The starting design was an antibody Fv modelled against a metazoan putative 2'-deoxynucleoside 5'-phosphate N-hydrolase 1. It sat across a short loop and the helix that follows it, with the long CDR-H3 lying along the helix.

Target: MRWAIAGQNMSQSGRQDVAIYQQIVTCLKSYGTVLTEHVAFPELELVEKNLNDAEILERDMQWLSKAQVVVAEVTQPSLGVGFEIARAITLNKPVLCLFRPSSGQRLSALIRGSANNRSFFVGNYEQRDDFEKFIQDFMGYCSQKRTV

Starting design: VH: QVQLVQSGAEVKKPGASVKVSCKASGYTFTDYYIHWVRQAPGQGLEWMGTISPNGKWANYAQKFQGRVSMTRDTSTSTVYMELSSLRYEDTAVYYCAREDRDYNIKILTFTFRGLAYWGQGTLVTVSS VL: QSVLTQPASVSGSPGQSITISCTGTSSDVGNLIYASWYQQHPGKAPKLMIYEVSKRPSGVSSRFSGSKSGNTASLTISGLQAEDEADYYCFSIAGIDVYVFGGGTKLTVL

Computed backbone of the complex, before any changes:
């Protein structure tokens, strides 16, 4: 199972978000390969130092295209994460969005409205075990045969 | 029916440790968080910490960091709270409480229902 | 020094309605979407009265209701009765796996 994770990079987000991203990556690795684990790296700027913007985009879109499923942390607003989610929908990839309602942030209506509870879910988490449970059950949905 | 039965009252000297037990019954023990809450005489409720359903981690209020340990034993359906380096100010009634939640697998969502079930409380007295 | 501020006391007469407030800071407790309320009589364990801002557990009188506006949750008790005299606590998530009680409010029924 190949995963793509969408999240705000460390150089633009708070330190608490990095710890959450690392836990998400660790959980996903128990189910398969994480193609975009660089979002959890503390040195993200150093990893991308030798790439221009077009090269970064091409790399990230190729990883997204190869992914079988997408997990996105959407608590902090990010244009990049929104862009990746829109591309995942267009590519017909299953998507799990993870949102922490107690953060005081308001999740975009475009993300909430994309939830269909079959291939696109918004999991509201407040405890670390919440998103582990969501990932486990989301995998169950992704592996089930659909008669459509 | 859900029950949380705590160990009996304890008297401890300053500097000692106390370990309070909370035995759960009437539900699937490994599905729920357990919280510990204390109340000093004449004072309000104070959240001390919580332990995850599988016991993989616990998280403590900053005030107790370094002095408190919460563990669970699935074989006996019992949660423990241990408080070390006791002070006179630690004299309180200590409660365990189950975090009540509903999980809707169809939409991958939890509903938080609060602390619906409480133990009877355990008085810990710290005196010389 | 709780991040949830409650008045120390409120009072009312039998039959009146009263409201107890619980105000949080915006940085640590968010918008109180999971606020819950507990009633405690002397010598007894707390009892859950309201969860998720406004929902009542089975067996709790409809005289108890909850609401919120911004960072303030409110417990309203209508038709006050003598047995409503107790301490009331709000409780909220204050971070990932972090929780907090308000300081408590003593309700006196005169």
């Amino acid at each position: 199972m190949r995963w793509a994770i969408a999240g705000q990079n460390m150089s633009q987000s708070g330190r608490q978000d990095v710890a959450i991203y690392q836990q998400i990556v660790t959980c996903l690795k128990s189910y398969g390969t994480v193609l975009t684990e660089h979002v959890a790296f503390p040195e993200l700027e150093l990893v991308e130092k030798n790439l221009n913007d077009a090269e970064i985009l091409e790399r990230d879109m190729q990883w997204l295209s190869k992914a079988q499923v997408v997990v996105a942390e959407v608590t902090q607003p990010s244009l990049g994460v929104g862009f990746e989610i829109a591309r995942a929908i267009t590519l017909n990839k299953p998507v799990l969005c993870l949102f922490r309602p107690s953060s005081g942030q308001r999740l975009s209506a475009l993300i909430r409205g994309s939830a269909n509870n079959r291939s696109f879910f918004v999991g509201n988490y407040e405890q670390r075990d919440d998103f582990e449970k969501f990932i486990q059950d989301f995998m169950g949905y992704c592996s089930q045969k659909r008669t459509v | 029916q859900v029950q949380l039965v705590q160990s009996g009252a304890e008297v401890k000297k300053p500097g000692a440790s106390v370990k309070v037990s909370c035995k759960a019954s009437g539900y699937t023990f490994t599905d729920y968080y357990i919280h510990w809450v204390r109340q000093a005489p004449g004072q309000g409720l104070e959240w001390m910490g919580t332990i995850s359903p599988n016991g993989k981690w616990a998280n403590y209020a900053q005030k107790f960091q370094g002095r408190v340990s919460m563990t669970r034993d699935t074989s006996t359906s019992t949660v423990y709270m241990e408080l070390s380096s006791l002070r006179y100010e630690d004299t309180a009634v200590y409660y365990c409480a189950r975090e009540d939640r509903d999980y809707n697998i169809k939409i991958l969502t939890f509903t938080f229902r609060g602390l619906a079930y409480w133990g009877q409380g355990t008085l810990v007295t710290v005196s010389s | 020094q709780s991040v949830l501020t409650q008045p120390a006391s409120v009072s009312g007469s039998p039959g009146q309605s009263i409201t107890i407030s619980c105000t949080g800071t915006s940085s640590d407790v968010g918008n109180l979407i999971y606020a819950s309320w507990y009633q405690q009589h002397p010598g007894k364990a707390p009892k859950l009265m309201i969860y998720e801002v406004s929902k009542r557990p089975s067996g709790v009188s409809s005289r108890f209701s909850g609401s919120k506006s911004g960072n303030t949750a409110s417990l309203t008790i209508s038709g006050l009765q003598a047995e409503d005299e107790a301490d009331y606590y709000c409780f909220s998530i204050a971070g990932i796996d972090v929780y907090v009680f308000g300081g408590g409010t003593k309700l006196t029924v005169l």

All structures and outcomes here were computed, and none was measured. Antibody residues carry HC or LC for the heavy or light chain, unprefixed residues are the target's, and numbering is sequential along each chain.

Gln127, in the target loop, was the polar hub, hydrogen bonded to HC Tyr33, HC Glu99, HC Arg101 and LC Tyr99. Around it, HC Arg101 paired with Asp130 and LC Asp97 with Arg128. HC Leu108 lay against Phe121, Phe134, Phe138 and Tyr141, while HC Tyr103 and HC Phe110 also leaned on the helix. LC Ile96 reached Ile20 and Arg100.

Trial 1 made the substitution HC R101K, and the predicted hold on the target was tighter. Lysine kept both the hydrogen bond to Gln127 and the salt bridge to Asp130, so its own contacts did not explain the gain. Its neighbours did shift: HC Tyr33 traded its earlier hydrogen bonds for one to the Asp129 backbone, HC Pro53 settled against Asp129, and HC Trp57 against Arg128. The slimmer cation may have allowed this. The variant became the incumbent, the design on which further substitutions were made.

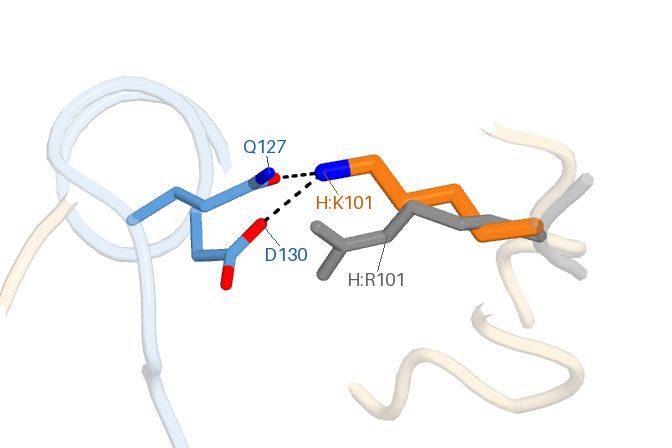
HC R101K beside Gln127 and Asp130, with the old side chain gray, the new one orange and target residues blue. In every panel, a dashed line is a polar contact in that particular model; some don't hold up in repeat predictions, and the text doesn't count them.

Trial 2 tested HC Y33N, and the result was a loss of predicted binding relative to the incumbent. Asparagine hydrogen bonded to Gln127 and Asp129 but lacked the ring's packing against them, and farther away CDR-H3 lost contacts with Asn117, Phe138 and Tyr141. Hydrogen bonds alone apparently could not replace the aromatic surface.

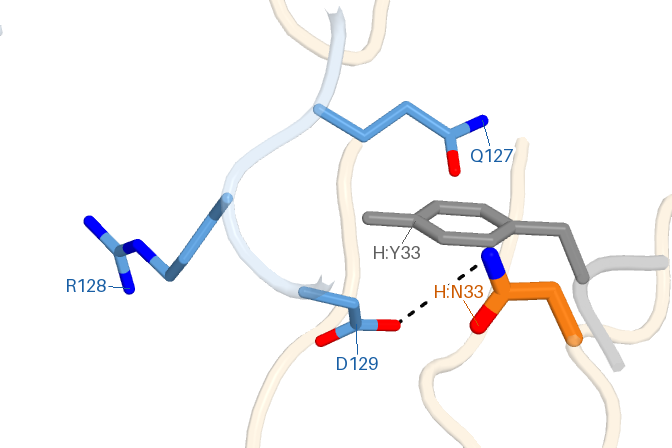
HC Y33N with Gln127, Arg128 and Asp129.

In trial 3, computed affinity after HC L108T and HC F110Y was greatly reduced. The original side chains had both covered Phe134, with the leucine also meeting Phe121 and Phe138. The variant could not be placed reliably, leaving no new contacts to read. A small polar threonine would plausibly suit that aromatic patch poorly, though the trial did not separate the substitutions.

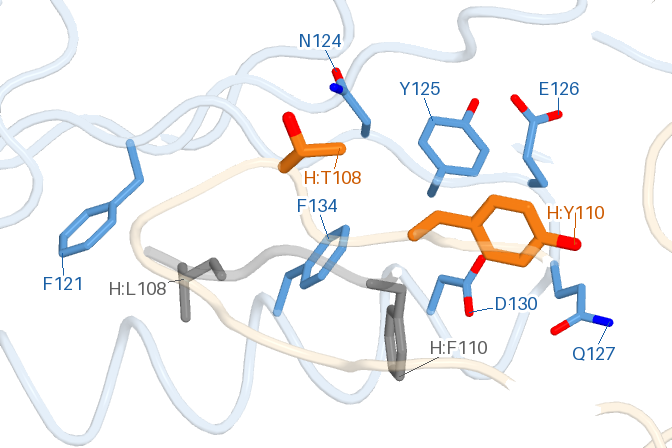
HC L108T and HC F110Y laid onto the earlier design's pose, near Phe121, Asp130 and Phe134.

Trial 4 set HC L108V with LC Y99Q against the incumbent, and the variant was predicted to bind far more weakly. Its position on the target was again uncertain. Valine has less reach toward the phenylalanines than leucine, and glutamine might not span the distance over which the tyrosine bonded to Gln127. Either could have been responsible.

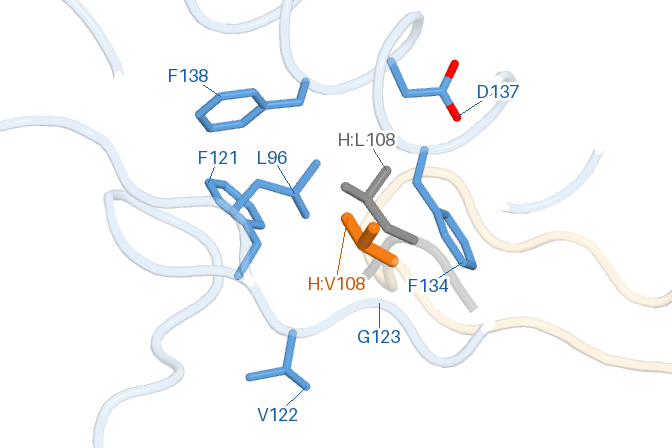
HC L108V among target residues including Phe121, Phe134 and Phe138.

Trial 5 examined HC K101T with HC F110L, and modelled binding was diminished. Threonine made no lasting contact where lysine had engaged Gln127 and Asp130. Leucine still rested on Asp130 and Phe134 but no longer reached Lys133. The missing charge and the smaller packing surface were both plausible costs.

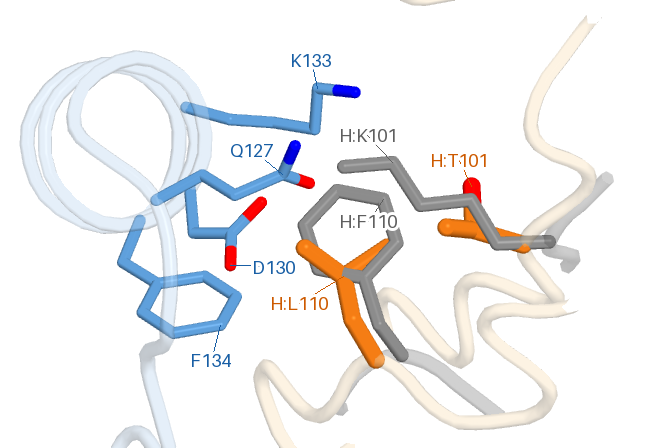
HC K101T and HC F110L with Gln127, Asp130, Lys133 and Phe134.

Trial 6 combined HC F110Y with LC I96L, and there was reason to expect stronger binding. LC Leu96 kept Ile20 and Gln127, left Arg100, and picked up Tyr125 and Phe131, more natural company for an aliphatic side chain. HC Tyr110 retained the phenylalanine's packing, while its backbone and those of HC Ile107 and HC Leu108 now hydrogen bonded with Asn124. CDR-H3 thus engaged the target's strand and gave up contacts with Asp137. Either rearrangement could have helped, and both substitutions were carried forward.

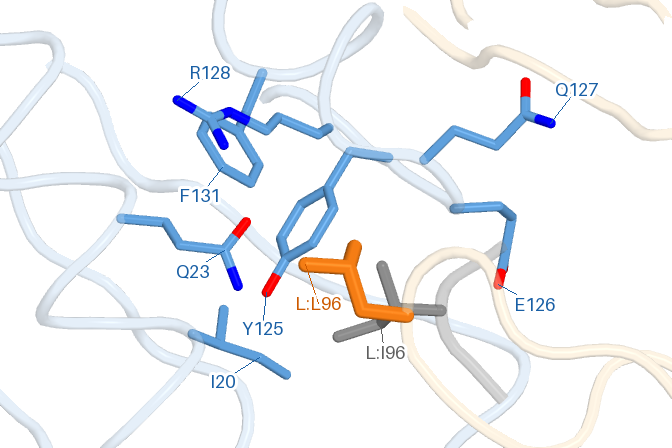
LC I96L with its target neighbours, including Ile20, Tyr125, Gln127 and Phe131.

Trial 7 introduced HC Y110W and LC I33L, and the predicted hold became much looser. Tryptophan gained a hydrogen bond to Asp130 but lost Lys133 and the backbone bond to Asn124, from which HC Ile107 and HC Thr109 also withdrew. LC Leu33 kept Pro101 but lost Ser102. The bulkier ring may have pushed CDR-H3 off the strand, although a light-chain contribution could not be excluded.

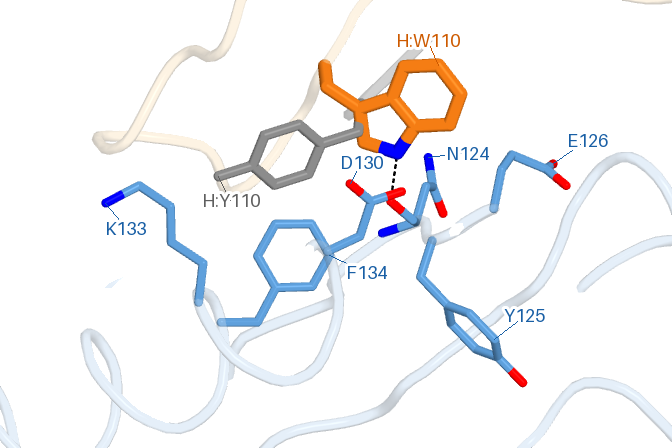
HC Y110W near Asn124, Asp130, Lys133 and Phe134.

For LC D97L with LC Y99M, in trial 8, the computed result was a large loss of binding relative to the incumbent. No dependable arrangement of the complex emerged. The aspartate had hydrogen bonded to the Arg128 backbone and the tyrosine to Gln127, and hydrophobic replacements would probably leave those polar groups without partners.

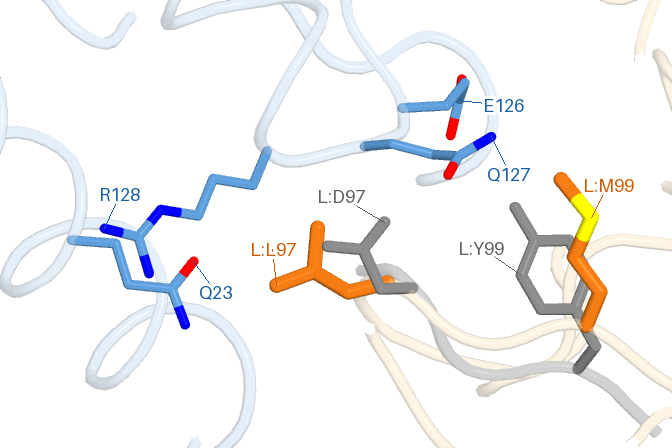
LC D97L and LC Y99M with Gln23, Glu126, Gln127 and Arg128.

In trial 9, predicted affinity after HC E99Q and HC D102G was improved. Glutamine preserved the glutamate's hydrogen bond to Gln127, and HC position 102 had no stable target contact before or after. HC Lys101, however, gave up Gln127 and added a salt bridge to Asp129. Removing negative charge near an acidic stretch of target may have freed the lysine, or glycine may have eased the loop's conformation. The pair entered the incumbent together.

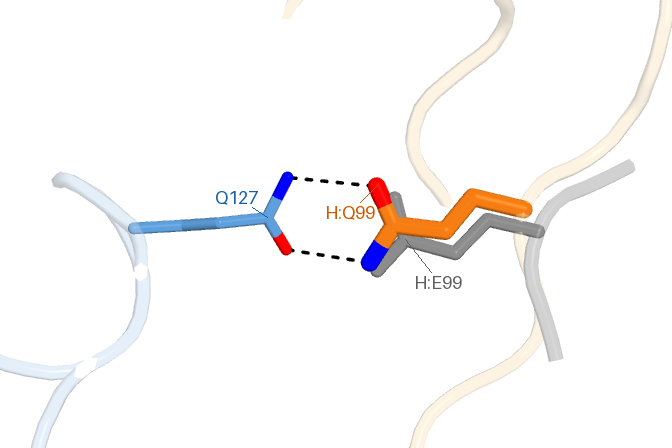
HC E99Q beside Gln127.

Trial 10 compared LC G95P with the incumbent, and the two were predicted to bind about equally. Proline pressed against Gln16 and Arg100, which glycine had only grazed. Next door, LC Leu96 moved toward Gln16 and Ala19 and away from Tyr125, Gln127 and Phe131. One patch of packing seemed to have been traded for another, and the glycine stayed.

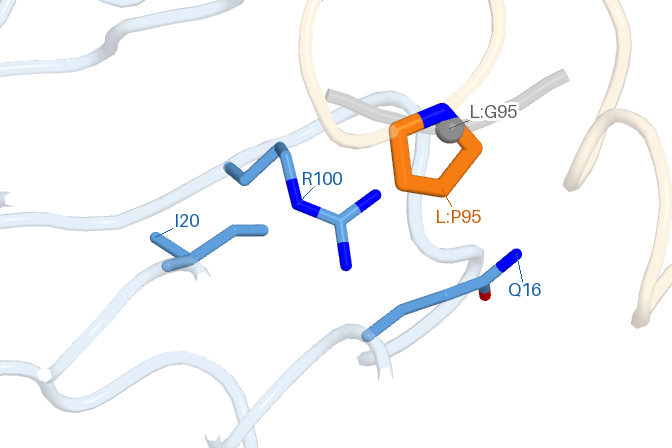
LC G95P with Gln16, Ile20 and Arg100.

Trial 11 examined LC D97L alone, and modelled binding was sharply diminished. The Fv found no convincing placement even with LC Tyr99 intact, so this substitution was enough to produce the kind of loss seen in trial 8. Leucine is roughly the shape of aspartate but its side chain cannot accept a hydrogen bond from the Arg128 backbone, which suggested that the polar chemistry was what mattered.

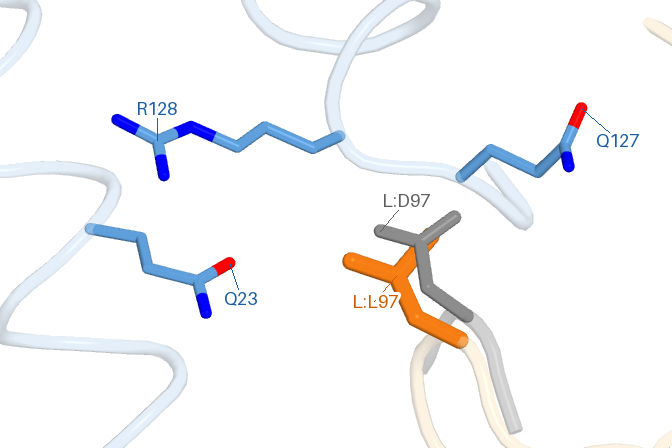
LC D97L with Gln23, Gln127 and Arg128.

Trial 12 paired HC K101T with HC Y110N, and the expected hold on the target was far looser. Threonine forfeited the salt bridges to Asp129 and Asp130. Asparagine hydrogen bonded to Asp130 but lost Lys133, Phe134 and the backbone link to Asn124, as HC Ile107 lost its own link there. As in trial 5, charge and ring had gone together, so their shares could not be assigned.

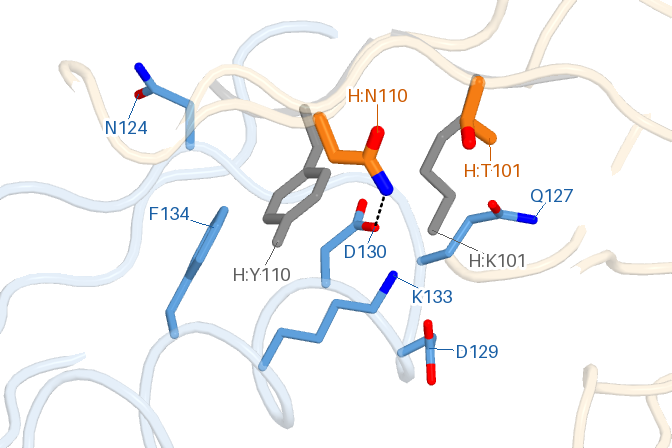
HC K101T and HC Y110N near Asn124, Asp129, Asp130 and Phe134.

Trial 13 tested HC K101R with HC Y110F, and the result was approximate parity in predicted binding, leaving the incumbent in place. Arginine bridged the same aspartates, and phenylalanine kept both the helix packing and the backbone bond to Asn124. A cation and a six-membered aromatic ring seemed sufficient in this setting. That hinted that LC I96L had mattered more than the tyrosine hydroxyl in trial 6, although the two reversions might have offset each other.

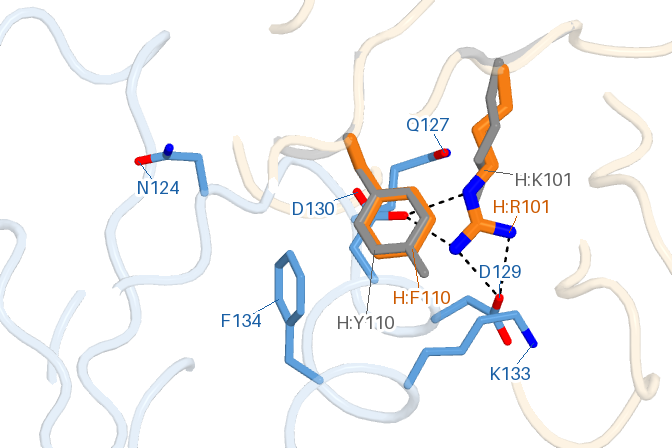
HC K101R and HC Y110F near Asn124, Asp129, Asp130 and Phe134.

Trial 14 put HC Y110K with LC D97N up against the incumbent, and the variant was computed to bind much more weakly. Its placement was too uncertain to interpret. Lysine would have replaced a ring on Phe134 with a positive charge near Lys133, while asparagine would have removed a negative charge beside Arg128. Both were credible liabilities.

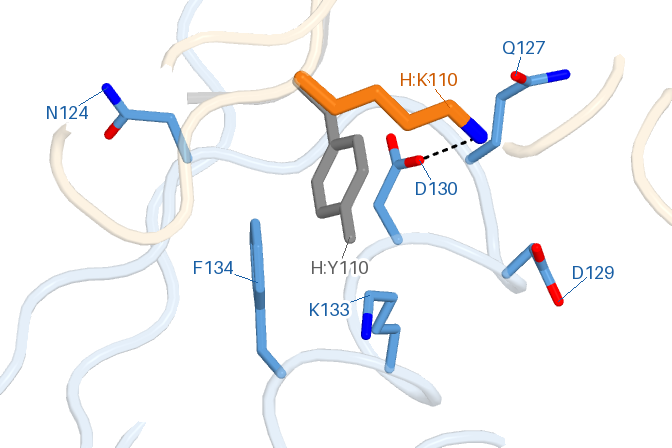
HC Y110K near Asn124, Asp130, Lys133 and Phe134.

In trial 15, expected affinity after HC Y103Q and HC L108V was much reduced. Glutamine made no persistent contact where tyrosine had met Phe134. Valine lay against Lys133, without the leucine's contacts to Phe121, Val122 and Phe134 or its backbone bond to Asn124. Neighbouring contacts shifted too, suggesting that CDR-H3 had slipped once its hydrophobic anchorage was trimmed.

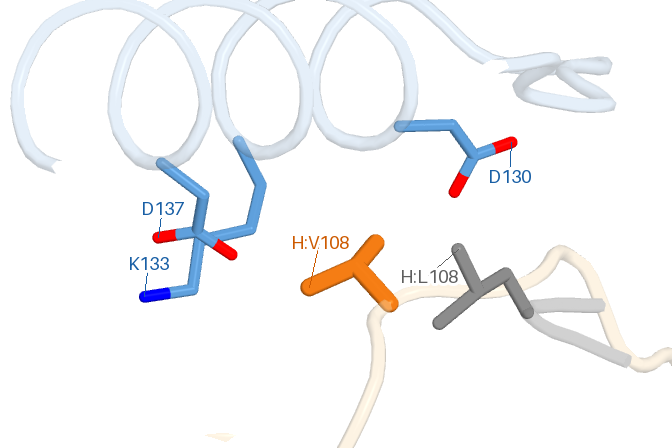
HC L108V with Asp130, Lys133 and Asp137, the old binder laid onto the new pose.

Trial 16 brought in HC I107N and LC I33Q, and binding was expected to be neither appreciably stronger nor weaker. HC position 107 bonded to Asn124 through its backbone, which presumably explained its tolerance of asparagine. LC Gln33 only brushed Pro101 and Ser102, where isoleucine had packed. HC Leu108 gained a further backbone bond to Asn124, while HC Lys101 lost its bridge to Asp129. Neither substitution was kept.

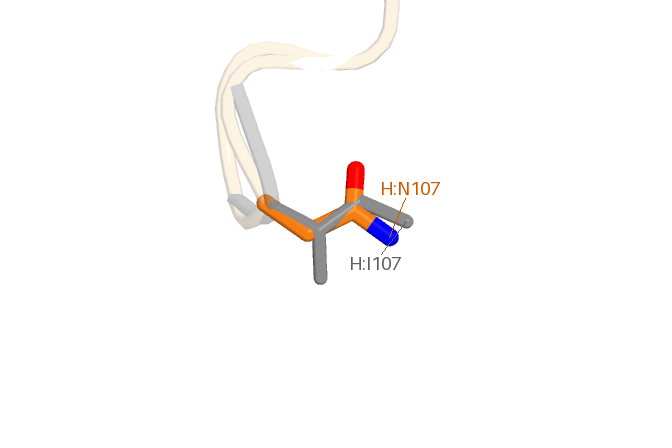
HC I107N, with no target residue close enough to be drawn.

The best design overall was the one from trial 9, carrying HC E99Q, HC R101K, HC D102G, HC F110Y and LC I96L. It was predicted to bind far better than the start, and its interface was modelled with confidence.

Final design: VH: QVQLVQSGAEVKKPGASVKVSCKASGYTFTDYYIHWVRQAPGQGLEWMGTISPNGKWANYAQKFQGRVSMTRDTSTSTVYMELSSLRYEDTAVYYCARQDKGYNIKILTYTFRGLAYWGQGTLVTVSS VL: QSVLTQPASVSGSPGQSITISCTGTSSDVGNLIYASWYQQHPGKAPKLMIYEVSKRPSGVSSRFSGSKSGNTASLTISGLQAEDEADYYCFSIAGLDVYVFGGGTKLTVL

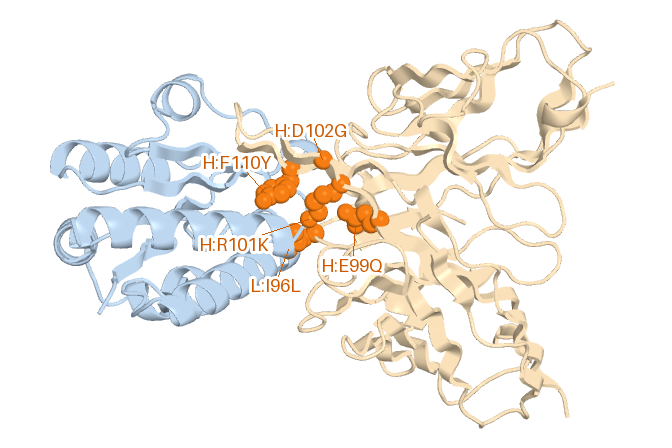
The whole final complex, with the target pale blue, the binder pale orange and the side chains that differ from the start as orange spheres.

Taken together, the predictions favored polar partners for the target's loop and the start of its helix. Gln127 was held by HC Gln99 and LC Tyr99, with the ring of HC Tyr33 against it, and LC Asp97 met the Arg128 backbone. Asp129 and Asp130 were best served by a long cation at HC position 101, either lysine or arginine, and possibly by fewer acidic residues around it.

On either side, the predictions favored closely fitted hydrophobic groups: leucine at HC position 108 against Phe121 and Phe134, tyrosine or phenylalanine at HC position 110, and leucine at LC position 96 toward Tyr125 and Phe131, with the CDR-H3 backbone bonded to Asn124. HC position 107 and LC positions 33 and 95 showed some latitude. The clearest things to avoid were leucine in place of LC Asp97 and loss of the ring at HC position 33. On the evidence of paired substitutions only, the predictions also disfavored shortening HC Leu108, removing the charge at HC position 101, replacing LC Tyr99 or HC Tyr103, and putting tryptophan or a nonaromatic residue at HC position 110.